The target is primosomal replication protein N from Ectothiorhodospiraceae.

Target sequence: MTTTASRGRSASPASGARRRPATTPDGAGVDGEAENRVRLTGVLVDPPMVRHSPAGVPIARCLLEHDSEQAEAGVPRAIRFRVGVRAAGEAAAGVLAELAAGSRIRVTGFLVRSRQRGVETDPIIISASRIERLEPESSRN

Starting minibinder sequence: QNFEEEPIDIYDLFWDYGEKLKDLSPEELLKLYEEMYEYGKKYAYDVSEELLEKYFGEQIEKVKEEIEKEKKQ

Computed backbone of the complex, before any changes:
Amino acid sequence: MTTTASRGRSASPASGARRRPATTPDGAGVDGEAENRVRLTGVLVDPPMVRHSPAGVPIARCLLEHDSEQAEAGVPRAIRFRVGVRAAGEAAAGVLAELAAGSRIRVTGFLVRSRQRGVETDPIIISASRIERLEPESSRN
Amino acid sequence: QNFEEEPIDIYDLFWDYGEKLKDLSPEELLKLYEEMYEYGKKYAYDVSEELLEKYFGEQIEKVKEEIEKEKKQ
Repeated sequence: MTTTASRGRSASPASGARRRPATTPDGAGVDGEAENRVRLTGVLVDPPMVRHSPAGVPIARCLLEHDSEQAEAGVPRAIRFRVGVRAAGEAAAGVLAELAAGSRIRVTGFLVRSRQRGVETDPIIISASRIERLEPESSRN
Repeated sequence: QNFEEEPIDIYDLFWDYGEKLKDLSPEELLKLYEEMYEYGKKYAYDVSEELLEKYFGEQIEKVKEEIEKEKKQ
């Protein structure tokens, strides 16, 4: 980004003396002070749905159920919720698309507002950079 | 301004149109791609105009070429 791109009407390129690395894989912002990173485990509620962009890039979506025990002000609390997950591209969407309902996963990514039909308020969802399948918790039986 | 002009993420735009793109004639497809492109220019908050042209420009040109080829036959 710091390399100046002319806006079709500029005769002079802006200085590109300050260069910044591309956004990190974990969704960190380019300015270094903006952070937006999530890592969450959960279980798929339903089979993931898949659609494709005009260029054929896969986009997968699913609903992830999280259940954990968290300390808040020193008091343990049961924390349970469902959150939407979206993945784009063969690496993340391809992994997600292969999973069935009940699969346990770890999602790494960032939060985005998602404009969805049929809801009164746009939900916050996770845009996944990485999806890892985990062993079921009951595998020790 | 009202809530109807709320910005959209480019992947939500792709998602919303994903089923509509199936089984269209080249002319219908061109119209829909141009609609998506114009909608993206106006409301997509997460992509530059250059990236938006990358997402749609090649696809639109391919469809225009297909339409012209069919007209010559």

All structures and binding outcomes here were computed by a model, and none was measured.

The first round combined E6L, D9L and E50K, after which the binder was predicted to bind far less tightly than the starting design. Binder Glu6 had formed a salt bridge with target Arg113, and binder Asp9 with target Arg86, while the binder's Glu50 had no consistent partner. The variant could not be placed reliably. Leucine cannot pair with arginine's charge, which may explain the loss. The starting design remained the template, meaning the best design so far and the base for the next swaps.

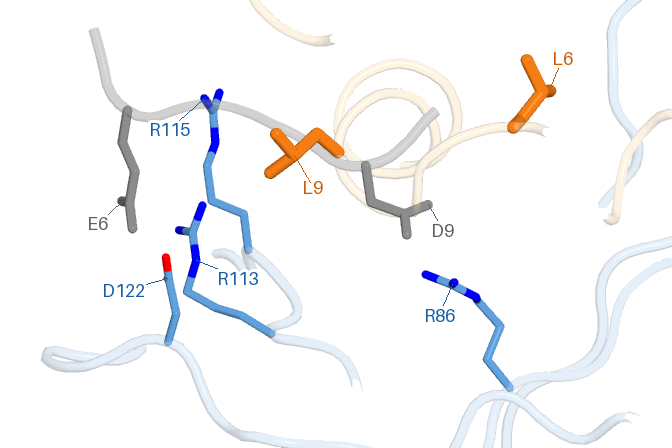
E6L and D9L laid onto the earlier pose near target Arg86, Arg113, Arg115 and Asp122, with old side chains gray, new ones orange and target residues blue. The close-ups each come from a single predicted structure, whose polar contacts are dashed; a bond that most other predictions lack is treated as absent in the text.

In round two, G18N, M36I and Q59G appeared to impair predicted binding. Binder Gly18 had grazed target His52, and binder Met36 and Gln59 had rested against target Pro54. No dependable pose emerged. Glycine and branched isoleucine both suit helices less well than the residues they replaced, so the surface around that proline may have loosened.

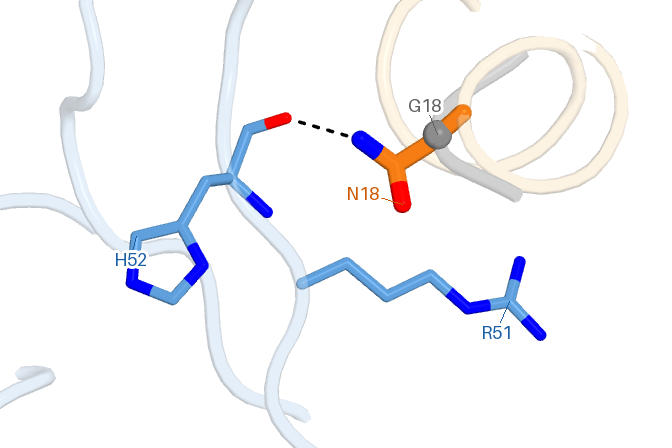
G18N beside target Arg51 and His52.

Benchmarked against the template, the D12A and E19Q variant ranked lower for computed binding. Binder Asp12 had made salt bridges with target Arg61 and Arg86, plus hydrogen bonds to Ser114 and the Arg115 backbone. Alanine only skimmed this patch and the pose shifted, whereas binder Gln19 kept the packing against target Arg51. Removing a carboxylate from between arginines was the likelier cause.

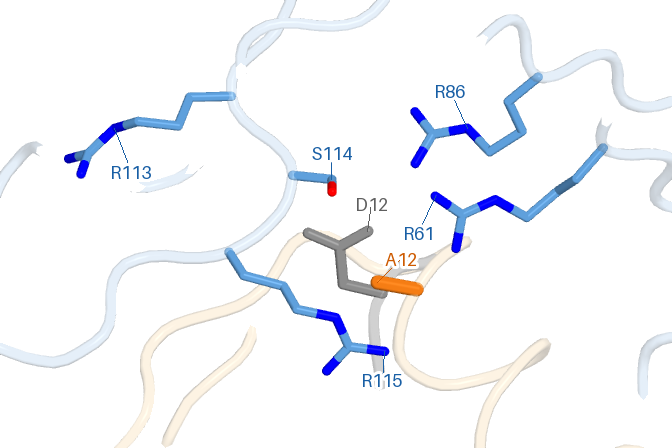
D12A among target Arg61, Arg86, Arg113, Ser114 and Arg115.

With E6Y, E19S and Q59K in place, the binder was predicted to fall far short of the template. The swaps removed the acid that paired with target Arg113, shortened the side chain lying against target Arg51, and put a charge where the binder met target Pro54. Any of these could have hurt, and the pose was too uncertain to tell which.

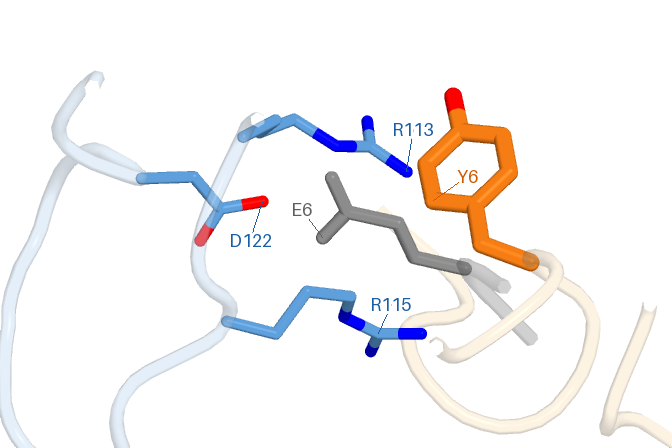
E6Y near target Arg113, Arg115 and Asp122.

Following P7E and L51D in round five, the binder was expected to bind more tightly. Binder Pro7 had offered target Arg113 a backbone hydrogen bond, whereas Glu7 formed a salt bridge with it. The pose moved, and binder Asp16 gained a salt bridge with target Arg117. Binder position 51 had no lasting contact before or after. Better charge pairing with this arginine-rich stretch plausibly helped, and both swaps entered the template.

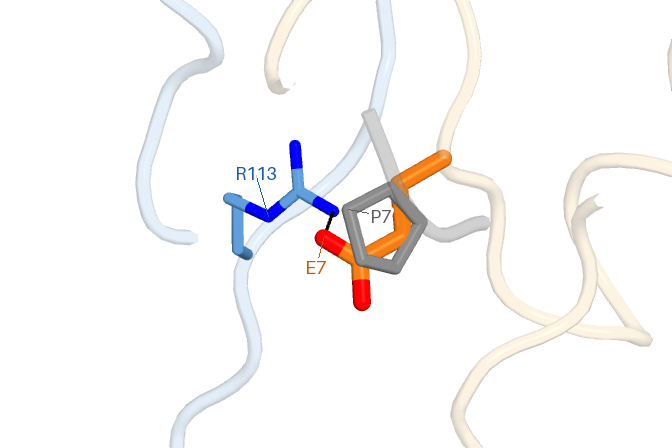
P7E next to target Arg113.

Next, Y11W, E19S and Y45D appeared to impair modelled binding severely. Binder Trp11 kept the tyrosine's packing against target Ile59, Arg86 and Ala88, and also reached Val57. However, binder Ser19 lost the salt bridge that Glu19 made with target Arg51 in this template, and binder Asp45 lost a faint contact with target Arg113. The salt bridges from binder Glu7 and Asp16 also vanished. Lost charge pairing may have outweighed the added packing, though tryptophan was never tested alone.

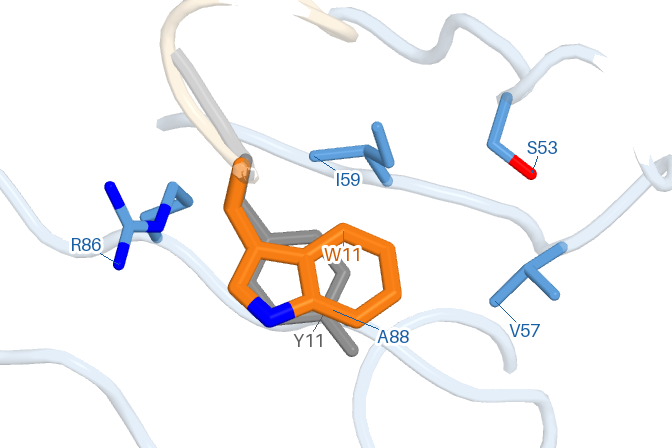
Y11W with target Ser53, Val57, Ile59, Arg86 and Ala88.

Compared with the template, round seven's E19D and F56Y variant ranked lower for predicted binding. Binder Asp19 still packed and paired with target Arg51, and binder Tyr56 lay against target Pro54 as phenylalanine had. The visible loss was elsewhere, in the salt bridge from binder Glu7 to target Arg113. Contacts at the swapped positions did not explain the result.

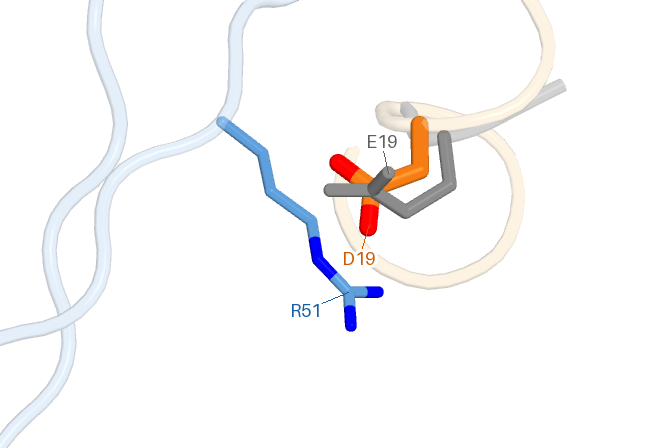
E19D beside target Arg51.

Carrying F14D and Q59F, the binder appeared to underperform the template by a wide margin in the model. Phe14, on the binder's first helix, had nestled against target Ser53, Pro54 and Ile59, and binder Gln59 had also touched that proline. The variant had no trustworthy placement. Burying an aspartate on a largely nonpolar patch is costly, making F14D the natural suspect, although Q59F could have contributed.

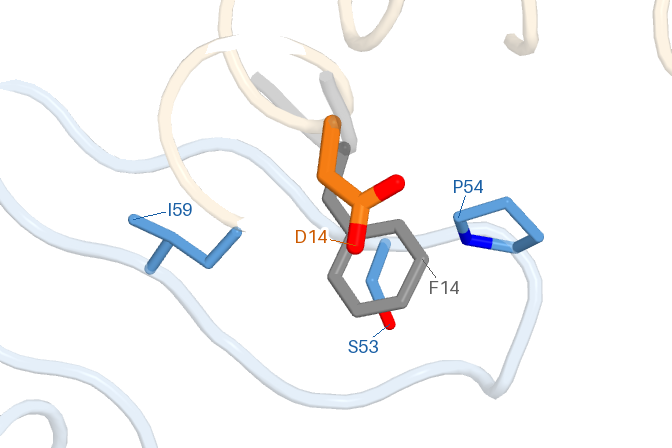
F14D with target Ser53, Pro54 and Ile59.

After D16W, L29K and Q59V in round nine, the binder was predicted to hold the target more tightly. Binder Trp16 traded the aspartate's salt bridge with target Arg117 for packing along Arg115 and Arg117 and a hydrogen bond to the Arg115 backbone. Arginine's flat charged group and long aliphatic stem both make good partners for an aromatic ring. Binder Val59 touched target Ala55 as well as Pro54, while binder position 29 stayed off the interface.

In the shifted pose, binder Tyr55 gained a hydrogen bond to target Ser53, and binder Glu7 lost its salt bridge, which was evidently dispensable here. Broader packing probably made up for the lost charge pairs. All three swaps were carried forward.

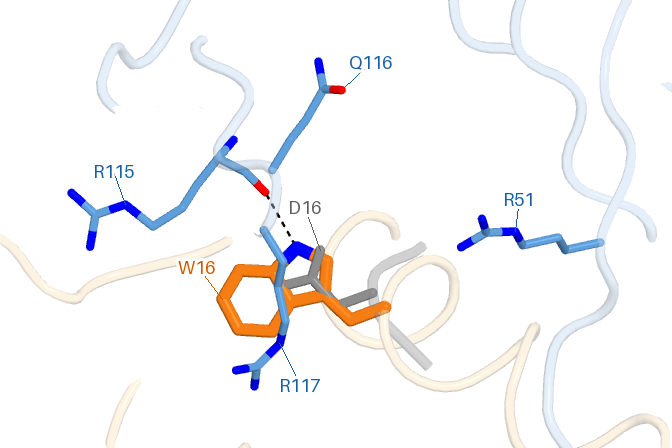
D16W near target Arg51, Arg115, Gln116 and Arg117, with the old binder laid onto the new pose.

Y11H and D46G came next and appeared to weaken computed binding greatly. Binder His11 still met target Arg86 and Ala88 but no longer reached Ile59 as tyrosine had. Binder Gly46 gave up only a glancing contact with target Arg20. The pose changed, and binder Glu7 lost its backbone hydrogen bond to target Arg113. The smaller, more polar ring may have covered the isoleucine poorly, and glycine may have made its loop floppier.

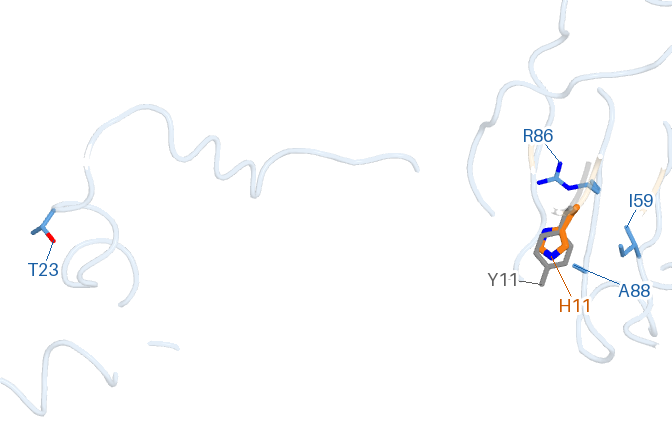
Y11H with target Thr23, Ile59, Arg86 and Ala88.

Set against the template, the I8L, Y33R and M36E variant ranked lower for modelled binding. Binder Leu8 packed more fully against target Arg115 than isoleucine had, and binder Glu7 regained its salt bridge. Around target Pro54, though, binder Arg33 kept contact while Glu36 hardly reached it and Leu21 slipped away as the pose moved. Charged side chains probably made a poorer lining for the proline than tyrosine and methionine.

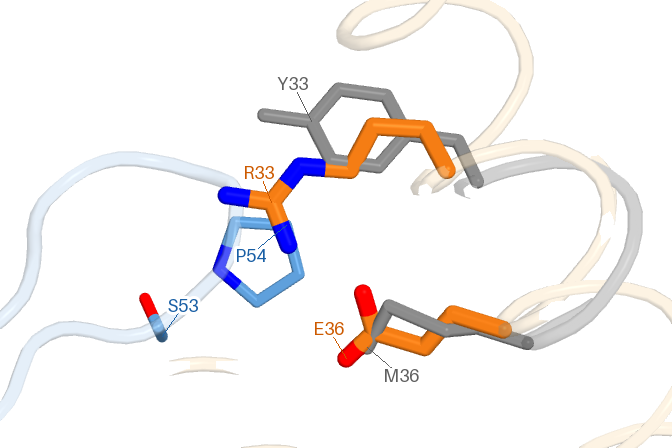
Y33R and M36E near target Ser53 and Pro54.

With F3L and A44V in place in round twelve, the binder was predicted to outbind the template. Both positions lay in binder loops and had no persistent target contact before or after. The pose adjusted and binder Asp12 gained packing against target Arg115, but the contacts offered little explanation beyond a possible indirect effect. Both swaps joined the template.

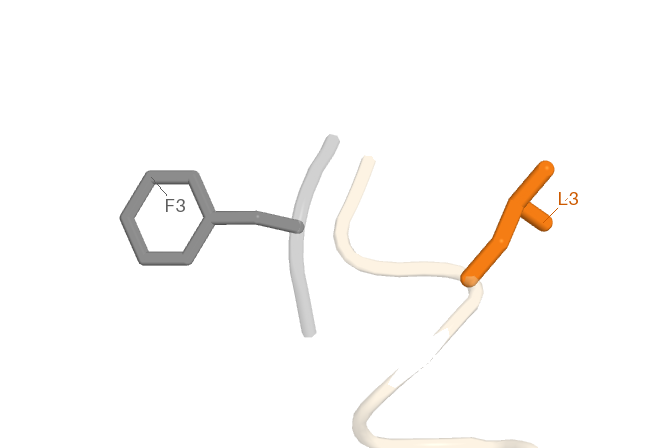
F3L with the old binder laid onto the new pose and no target residue close enough to draw.

Following F14I and D46V, the binder was expected to bind much less tightly. Binder Asp46 had no regular partner in the template, whereas Phe14 had covered target Ser53, Pro54 and Ile59. The model could not settle on a pose. Since both aspartate and hydrophobic isoleucine accompanied large losses here, the site may need phenylalanine's size and flat shape, though neither swap was made alone.

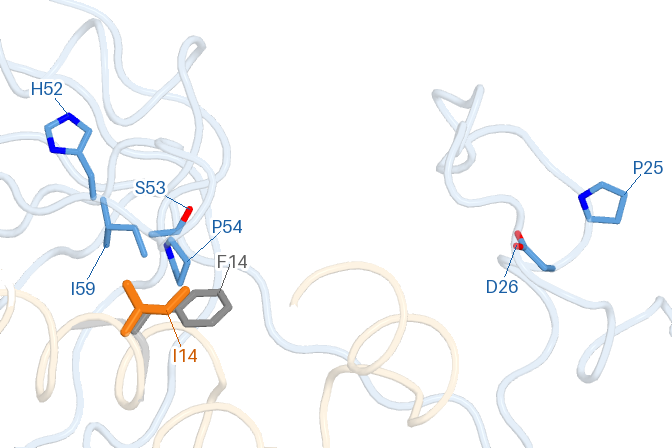
F14I near target His52, Ser53, Pro54 and Ile59.

In round fourteen, E7L and I8Y appeared to impair predicted binding sharply. Binder Leu7 leaned on target Arg115 in place of Glu7's backbone hydrogen bond to target Arg113. Binder Tyr8 spread beyond isoleucine's contact with target Arg115 to Arg113, Ser114 and Asp122, adding hydrogen bonds too. Meanwhile, binder Tyr55 lost its hold on target Ser53 and Pro54, and binder Asp12 stopped packing against target Arg115. The loop's new contacts may have come at the expense of more valuable ones.

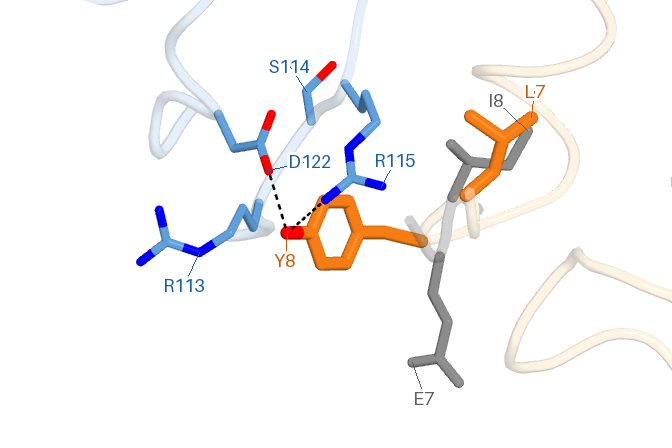
I8Y and E7L with target Arg113, Ser114, Arg115 and Asp122.

Benchmarked against the template, the Y17D, E19Y and D51A variant ranked far lower for computed binding. Binder Tyr17 had only brushed target Arg117, and binder Asp51 had no stable contact, but binder Glu19 had formed a salt bridge with target Arg51. Losing that pair was a plausible cause, though there was no reliable pose in which to check it.

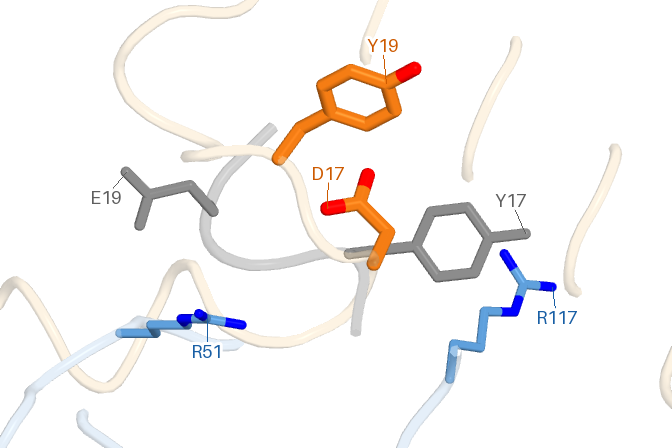
Y17D and E19Y laid onto the earlier pose near target Arg51 and Arg117.

With I10A and V59P, the binder was predicted to trail the template badly. Binder position 10 stayed off the interface, and binder Pro59 still touched target Pro54 and Ala55 as valine had. However, the pose shifted, binder Tyr55 let go of target Ser53 and Pro54, and binder Tyr11 left target Arg86. Proline may have distorted the binder's third helix, and the smaller alanine may have weakened its internal packing.

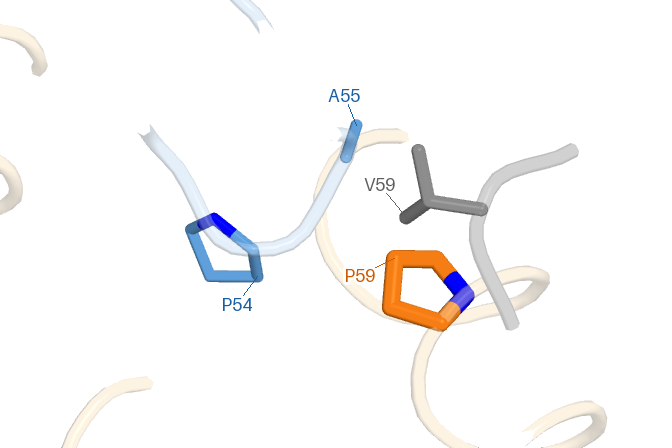
V59P beside target Pro54 and Ala55.

Following E7L, Y45F and Y55F, the binder was predicted to bind less tightly. Binder Leu7 kept a backbone hydrogen bond to target Arg113 and added one to Arg115, while binder position 45 remained marginal. Binder Phe55 still lay against target Pro54 and Ala55 but lacked tyrosine's hydrogen bonds to Ser53 and the Ala55 backbone. The missing hydroxyl was a likely contributor, although binder Glu19 also lost its packing against target Arg51.

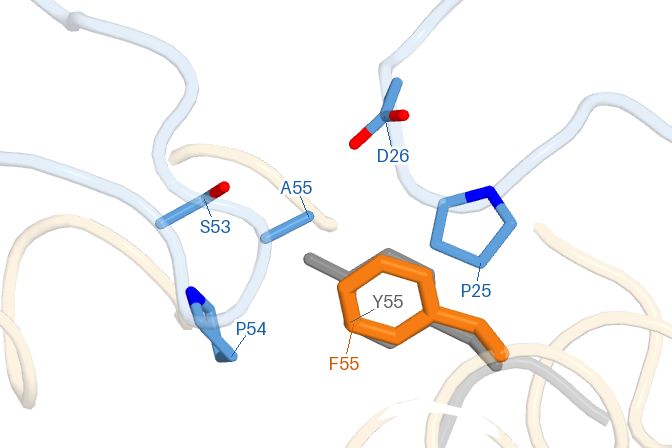
Y55F with target Pro25, Asp26, Ser53, Pro54 and Ala55.

The best design overall was the template from round twelve, carrying F3L, P7E, D16W, L29K, A44V, L51D and Q59V. It ranked far above the start for predicted binding, and its interface was modelled with confidence.

Final sequence: QNLEEEEIDIYDLFWWYGEKLKDLSPEEKLKLYEEMYEYGKKYVYDVSEEDLEKYFGEVIEKVKEEIEKEKKQ

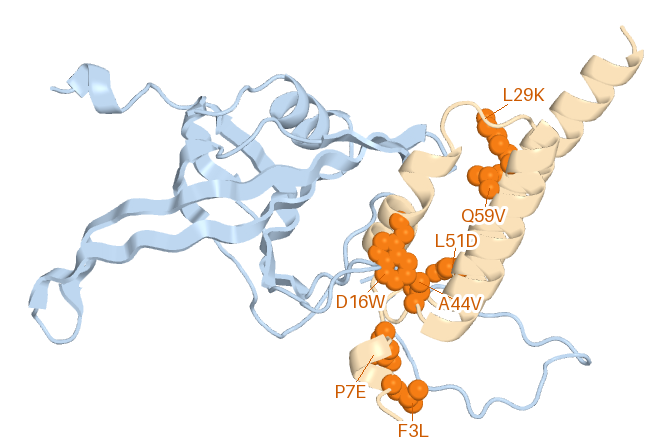
The whole final complex, with the target pale blue, the binder pale orange and side chains that differ from the start as orange spheres.

Taken together, the predictions favored acids facing the target's arginines: binder Asp9 at target Arg86, binder Asp12 between target Arg61 and Arg86, and binder Glu19 at target Arg51. They also favored large aromatics on the binder's first helix, with Tyr11 and Phe14 around target Ile59 and Trp16 along target Arg115 and Arg117. Binder Trp15 lay across the target's strands but was never varied. Around target Pro54, the preferred lining was uncharged and mostly hydrophobic, made of binder Leu21, Tyr33, Met36, Tyr55 and Val59, with the Tyr55 hydroxyl available to target Ser53.

Because every round bundled swaps, these preferences remained inferences. The predictions argued against removing those acids, shrinking the aromatics at binder positions 11 and 14, putting charges around target Pro54, or placing glycine or proline at binder position 59. They also disfavored extra contacts in the binder's opening loop when these came with a looser grip on the target's Ser53 to Ala55 stretch.